# Designing a Minibinder for a TerB Family Protein

## The starting interface

The target is a TerB family tellurite resistance protein from Bacteroidales, possibly a single domain of it.

Target sequence: MNLDLSYKEKIAILYAIKCMMAADGTVVSQEMDLLNKICSMMHVGQNEFNQALEMQNETAVHILKDMSQDKRNLLAYFLQDMARVDGHIDDRERMYFLKLNEALKFTNLHNI

Starting binder, 94 residues: MLEEDIEELEELLKRIIRRFKKMMKKIGSDEDTKRFQKRVIKLIRSGDEKSVKTAMIFAYFQFTQNGADKEELEELFRLFDEAIKAMKKIRERQ

The predicted pose of the binder on its target:
């Protein structure tokens, strides 16, 4: 199903994804490949990703909280895929995901 | 020694900034490009592990979207990887 993500919602999702990628000790090529696929799926490019760099954490969390459950679950899907890309979830990635789940109440979680 | 590890890290970050600036000149000099460059350099200079990883992610996306030379991109990311490893080493020794 095509979710009608607003421009701001896309930027906030990218912000959350980069926060998770930056939480662990390394950034691997598989994570970057997956990021490119996610950007393609959302129809976003360099301008949107660069805007995520400038977005304040408070602003991003506020936008993410206002998203519908389906949109919040899409974010959870992206984050779970990102966390599993190399077969292991770093403790710092897990902590970031748990904090975000506490705020967003995902309903499509597996082994976190 | 811990001081030697910190000096090695500082040198790596300086090398990353120099290479990043060189690659950014090839993209352009419009206001959005200059703002991006300034923001990423600030993250690199912080010496904070999370900030440097953020800079790495944003630099990778920026350069791959603009068709950066493959060998230049690989060398830049080798330096980022070394810097991140150096930061982990310093953190684990404390």
């Amino acid at each position: 199903m095509n979710l009608d993500l607003s421009y701001k919602e896309k930027i906030a999702i990218l912000y959350a994804i980069k926060c998770m990628m930056a939480a662990d000790g390394t950034v691997v090529s598989q994570e970057m490949d997956l990021l490119n696929k996610i950007c393609s799926m959302m129809h976003v490019g360099q301008n949107e990703f660069n805007q995520a760099l400038e977005m304040q954490n408070e602003t991003a969390v506020h936008i993410l909280k206002d998203m519908s459950q389906d949109k919040r679950n899409l974010l959870a899907y992206f984050l779970q895929d990102m966390a599993r890309v190399d077969g292991h979830i770093d403790d710092r990635e897990r902590m970031y995901f748990l904090k975000l789940n506490e705020a967003l109440k995902f309903t499509n979680l597996h082994n976190i | 020694m811990l001081e030697e590890d910190i000096e090695e890290l500082e040198e790596l970050l300086k090398r990353i900034i120099r290479r990043f600036k060189k690659m950014m000149k090839k993209i352009g000099s419009d206001e959005d490009t200059k703002r991006f460059q300034k923001r990423v350099i600030k993250l690199i200079r912080s010496g904070d592990e999370k900030s440097v990883k953020t800079a790495m992610i944003f630099a990778y996306f920026q350069f791959t979207q603009n068709g950066a030379d493959k060998e230049e991109l690989e060398e830049l990311f080798r330096l980022f990887d070394e810097a991140i490893k150096a930061m982990k080493k310093i953190r684990e020794r404390q």

The binder docks mainly through helices 2 and 3. On helix 3, Ile57, Phe58, Tyr60 and Phe61 cover a largely hydrophobic target surface that includes Met21, Met32 and Phe49. On helix 2, Phe36 and Arg39 lie against target Leu53, while Arg35 pairs with target Glu54.

However plausible they look, all structures and binding effects here are computed, not measured. Each mutant is built on and compared with the current lead, initially the starting design. Replacements always refer to the binder.

## Helix 2 and the polar contacts of helix 3

Problem: What is your verdict on F36M: a help, a hindrance, or neither for binding?

Solution: A large predicted help, so it becomes the current lead. Met36 keeps the phenylalanine's contacts with target Asn50 and Leu53 and adds Glu54. Its flexible chain may fit this partly polar surface better at this stage.

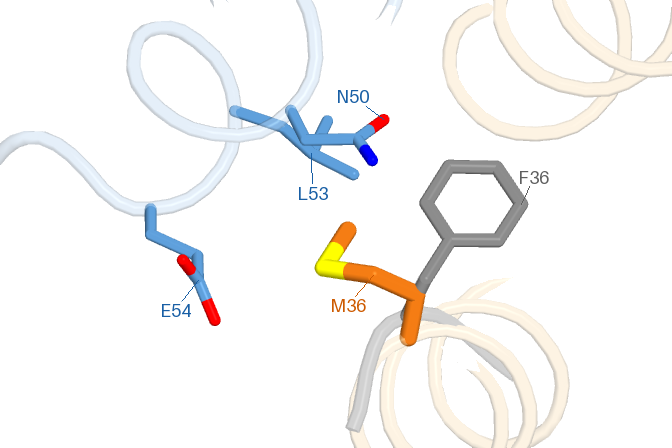
F36M beside target Asn50, Leu53 and Glu54, with the old side chain gray, the new one orange and target residues blue. Here and below, any dashes link polar atoms that lie close in one sampled model; the description keeps to bonds found in a majority of the models.

Problem: Pick the word for the R35K mutant's binding: stronger or weaker?

Solution: Weaker, by prediction, so Arg35 stays. Both side chains form a salt bridge with target Glu54, leaving the decline unexplained by the contacts.

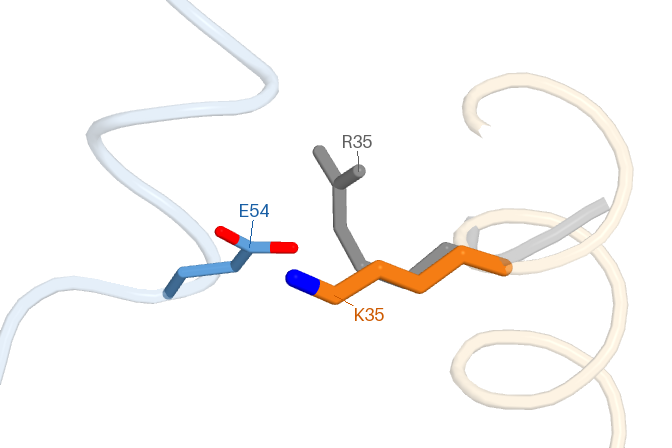
R35K with target Glu54.

Problem: Which better describes the K22E/Q62S mutant: a stronger binder than the current lead, or a weaker one?

Solution: A stronger predicted binder, and both replacements carry forward. Position 22, on helix 1, has no steady target contact either way. On helix 3, the smaller Ser62 gives up glutamine's packing against target Gln46 but still hydrogen-bonds to it. Neither replacement can be credited separately.

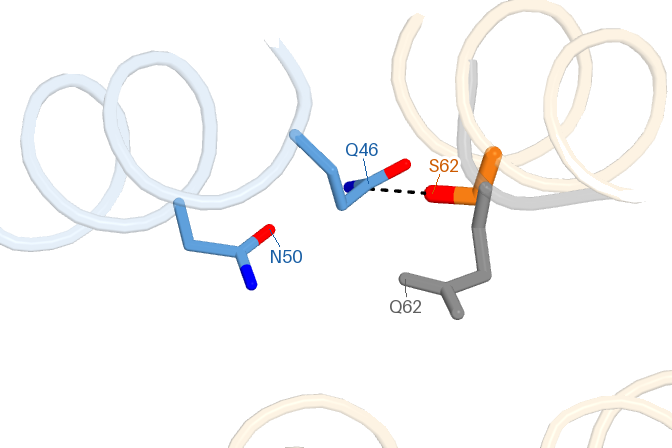
Q62S near target Gln46 and Asn50.

Problem: True or false: M36F with K53L would cost the binder some binding.

Solution: True; the predicted loss is large, and the pair is discarded. No reliable docked structure emerges. Binder Lys53 had formed a salt bridge with target Asp24 and hydrogen bonds to the Ala23 and Gly25 backbones. Leucine can do neither, a plausible cause, although position 36 also changes.

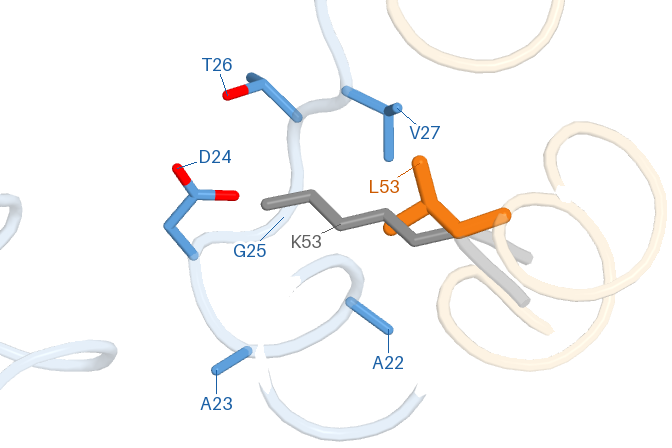
K53L beside the target stretch from Ala22 to Val27.

Problem: Does R39N sacrifice binding strength?

Solution: Yes, in the prediction, so Arg39 stays. Arginine packs against target Glu54, whereas asparagine hydrogen-bonds to Asn50 and Glu54 and touches Leu53. Meanwhile, binder Met36 loses its packing on all three, which may outweigh the new bonds.

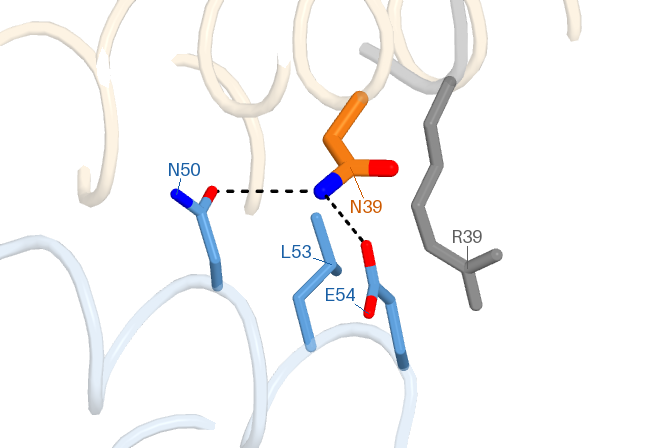
R39N with target Asn50, Leu53 and Glu54.

## The hydrophobic center and its neighbors

Problem: Is F61L a help, a hindrance, or neither?

Solution: A predicted help, giving a new lead. Leu61 retains target Leu35, Cys39 and Phe49, trading Gly45 and Gln46 for Asn36. Binder Asp32 also gains contacts with target Gln46, Asn47 and Asn50. The smaller hydrophobic side chain may let helix 2 settle differently.

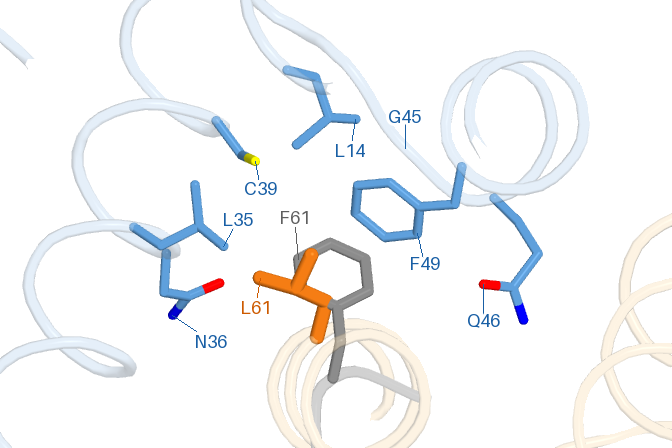
F61L among target Leu35, Asn36, Cys39, Gln46 and Phe49.

Problem: Stronger or weaker: how does the I57V mutant bind?

Solution: Far weaker, the model predicts, so Ile57 stays. Isoleucine rests against target Lys18 and Met21; with valine, no trustworthy pose is found. Removing just one carbon may leave this central site underfilled.

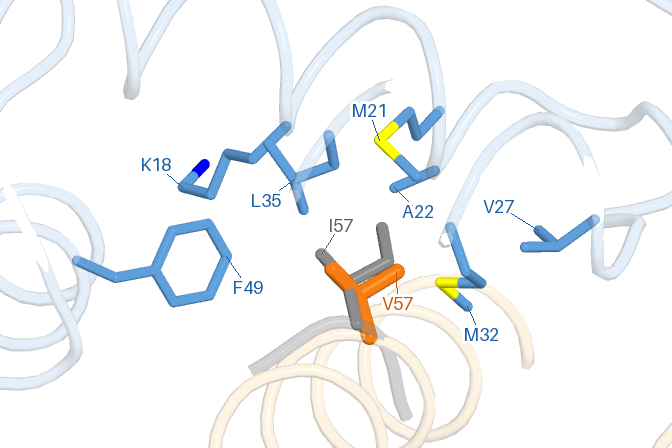
I57V amid target Lys18, Met21, Val27, Met32 and Phe49.

Problem: Is the L43F/K53E mutant a stronger binder than the current lead, or a weaker one?

Solution: A much weaker one by prediction, and it is dropped. Its docking is uncertain. On helix 2, Leu43 had only grazed target Leu53, while binder Lys53 had hydrogen-bonded to the target's Asp24 backbone. Glutamate cannot donate that bond and may repel Asp24, but the bulkier Phe43 could also contribute.

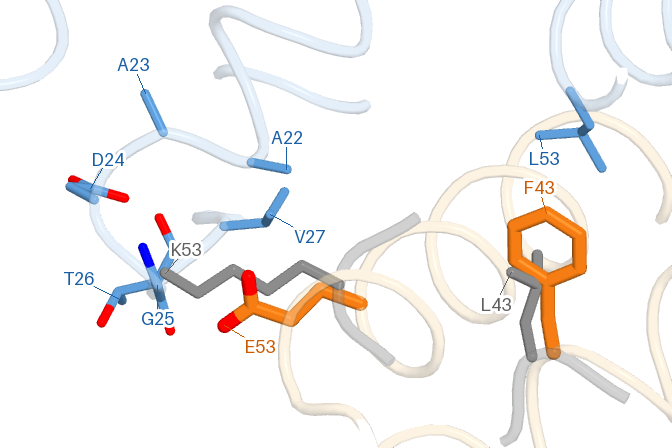
K53E and L43F with target Ala22 through Val27 and Leu53.

## The flanks of the interface

Problem: True or false: R35K with R39L would cost some binding.

Solution: False; predicted binding is retained, and the current lead stands. Lys35 preserves the salt bridge to target Glu54. Leu39 loses arginine's bridge but still packs against Leu53 and Glu54 and adds Asn50. Hydrophobic contact may compensate for the missing charge.

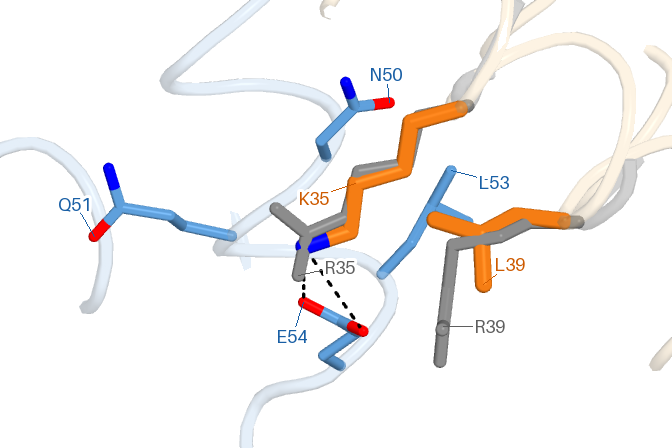
R39L and R35K near target Asn50, Leu53 and Glu54.

Problem: Does K88S sacrifice binding strength?

Solution: No, predicted strength is preserved, and the lead keeps Lys88. This helix 4 lysine only brushes target Gly25, and serine makes no lasting contact, so little seems to be at stake.

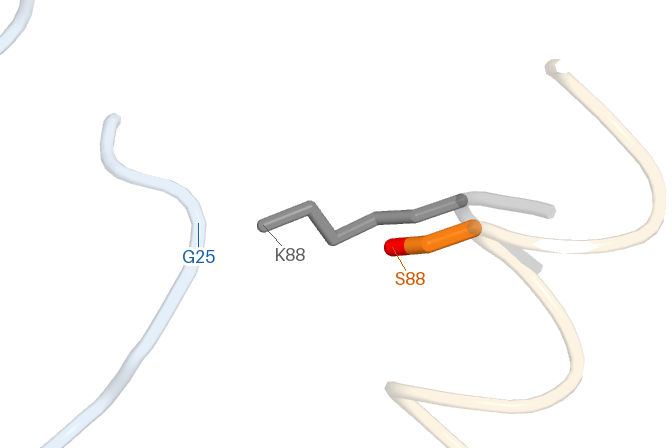
K88S near target Gly25.

Problem: Your verdict on T33N with M56K: help, hindrance, or neither?

Solution: A large predicted hindrance, so neither is kept. Asn33 turns a faint contact with target Gln46 into a hydrogen bond. On helix 3, Met56 had packed against target Val27 and Met32; lysine keeps Met32 but bonds to the Val27 backbone. A charge beside these nonpolar residues may be costly, though the effects cannot be separated.

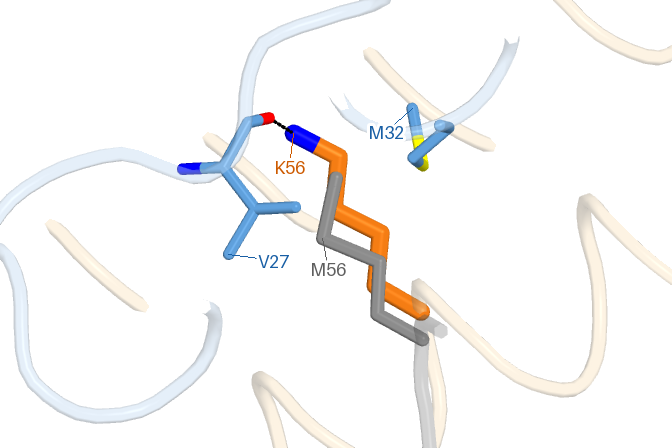
M56K with target Val27 and Met32.

Problem: Choose a word for the Y60M/N66L mutant's binding: stronger or weaker?

Solution: Much weaker, as computed, and the pair is set aside. Met60 still touches target Met32 but lacks tyrosine's hydrogen bond to Asp33. Leu66 loses asparagine's marginal contact with target Gln46. The missing bond is the likelier cause, but this pair cannot establish that.

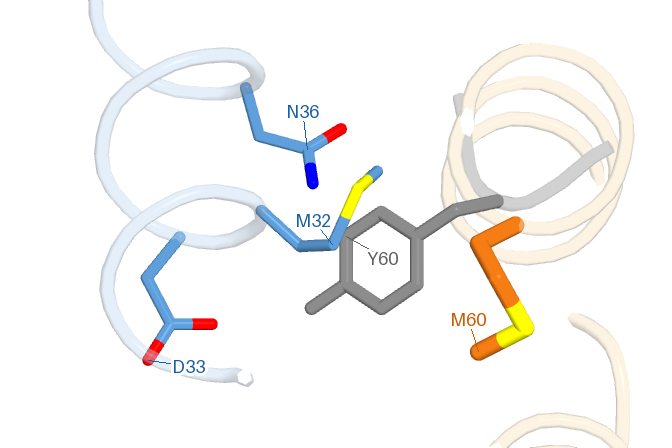
Y60M near target Met32, Asp33 and Asn36.

Problem: Which describes M36P: a stronger binder than the current lead, or a weaker one?

Solution: A far weaker predicted binder, so Met36 remains. Methionine spans target Gln46, Phe49, Asn50 and Leu53, with a backbone hydrogen bond to Asn50. Proline keeps only packing against Asn50 and, lacking a backbone NH, may distort helix 2.

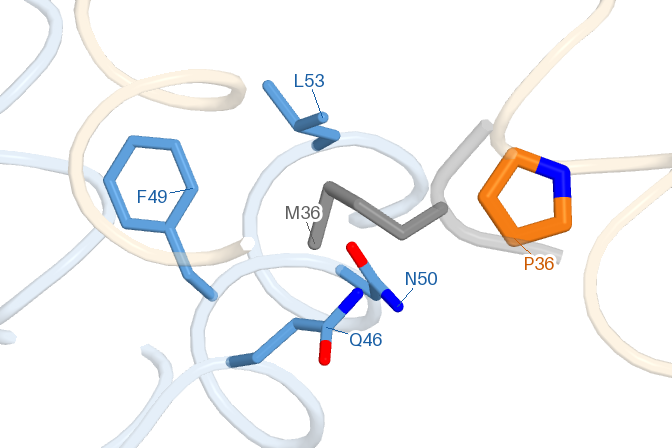
M36P facing target Gln46, Phe49, Asn50 and Leu53.

Problem: True or false: Y60F would cost some binding.

Solution: True; much predicted binding is lost, and Tyr60 stays. Phenylalanine still packs against target Met32 but has no hydroxyl for Asp33. Binder Asp32 also loses contacts. Since only the hydroxyl is removed, its hydrogen bond probably matters, consistent with Y60M.

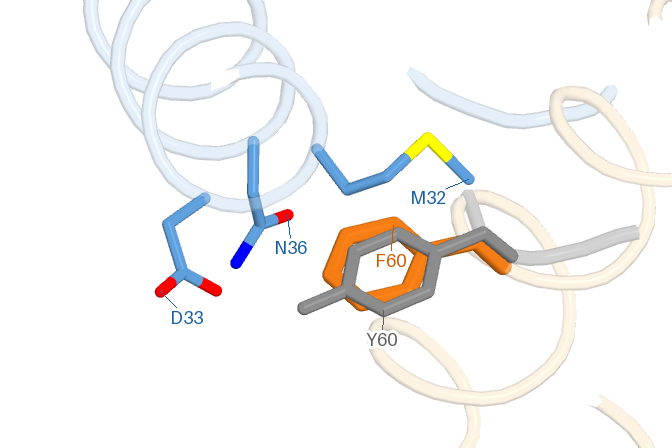
Y60F beside target Met32, Asp33 and Asn36.

## Nonpolar contacts along helices 2 to 4

Problem: Does T33L with M36F sacrifice binding strength?

Solution: No, predicted strength improves, and both enter the lead. Leu33 packs against target Gln46, which threonine scarcely reached. Phe36 keeps Gln46, Asn50 and Leu53 but loses Phe49 and the backbone bond. Methionine was favored here earlier, so either Leu33 supplies the gain or the altered surroundings now suit the ring.

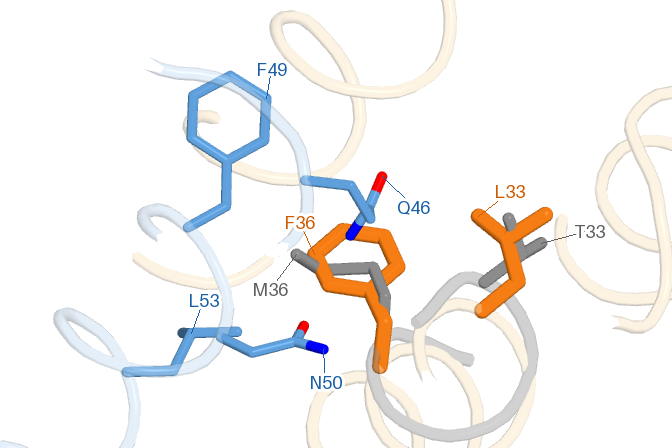
M36F and T33L with target Gln46, Phe49, Asn50 and Leu53.

Problem: Is F58M with F77L a help, a hindrance, or neither?

Solution: A major predicted hindrance, so both phenylalanines stay. The mutant has no dependable pose. Phe58 had nestled among target Leu14, Lys18, Phe49, Ala52 and Leu53, while Phe77 on helix 4 met target Met32. Smaller side chains may leave gaps at either site.

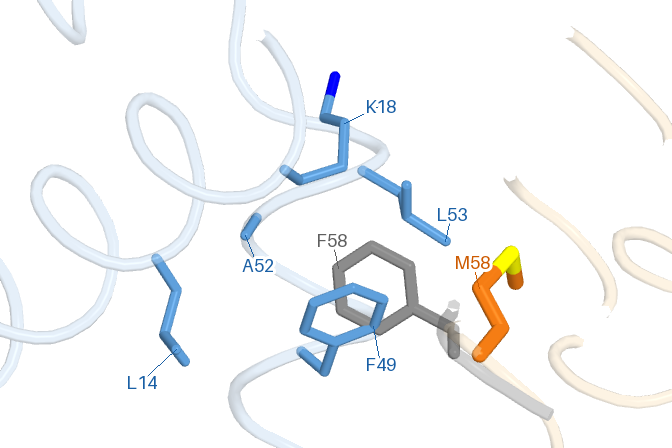
F58M among target Leu14, Lys18, Phe49, Ala52 and Leu53.

Problem: Is the K50M mutant's binding stronger or weaker?

Solution: Neither; it is predicted to be about equal, so Lys50 stays. This helix 3 lysine skims target Ala22 and Ala23. Methionine packs against Ala22, apparently too small a gain to matter.

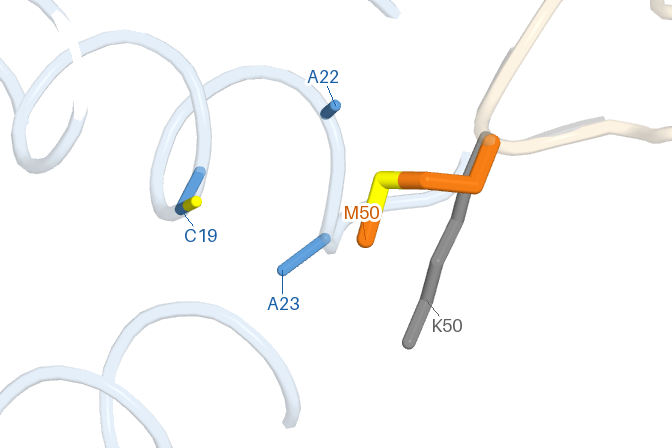
K50M near target Cys19, Ala22 and Ala23.

## The complete interface

The best design is the lead established by T33L/M36F. It carries K22E, T33L, F61L and Q62S, with position 36 back to phenylalanine. It has a confidently modelled interface and is predicted to bind far better than the start.

Final sequence: MLEEDIEELEELLKRIIRRFKEMMKKIGSDEDLKRFQKRVIKLIRSGDEKSVKTAMIFAYLSFTQNGADKEELEELFRLFDEAIKAMKKIRERQ

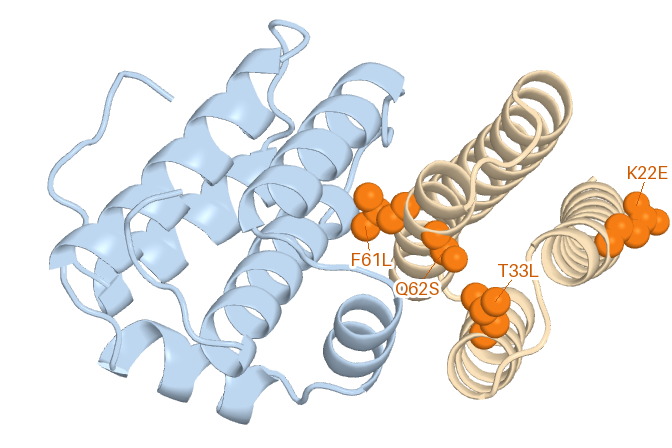
The final complex, with the target pale blue, the binder pale orange and side chains differing from the start as orange spheres.

## What this target wants

The predictions favor a closely fitted hydrophobic center on binder helix 3: isoleucine over valine at 57, leucine over phenylalanine at 61, and tyrosine at 60 to cover target Met32 and bond to Asp33. Paired replacements suggest, less firmly, keeping Phe58, Phe77 and Met56, along with Lys53 beside the target's Asp24 loop.

On helix 2, they favor a large nonpolar residue at 36 against target Asn50 and Leu53, either methionine or phenylalanine accompanied by Leu33. Arginines at 35 and 39 suit the area around target Glu54, though lysine and leucine together are tolerated. Binder positions 50 and 88 appear permissive.

The predictions argue against proline at 36, asparagine at 39, shortening Ile57 and removing the Tyr60 hydroxyl. They also suggest caution with leucine or glutamate at 53 and lysine at 56.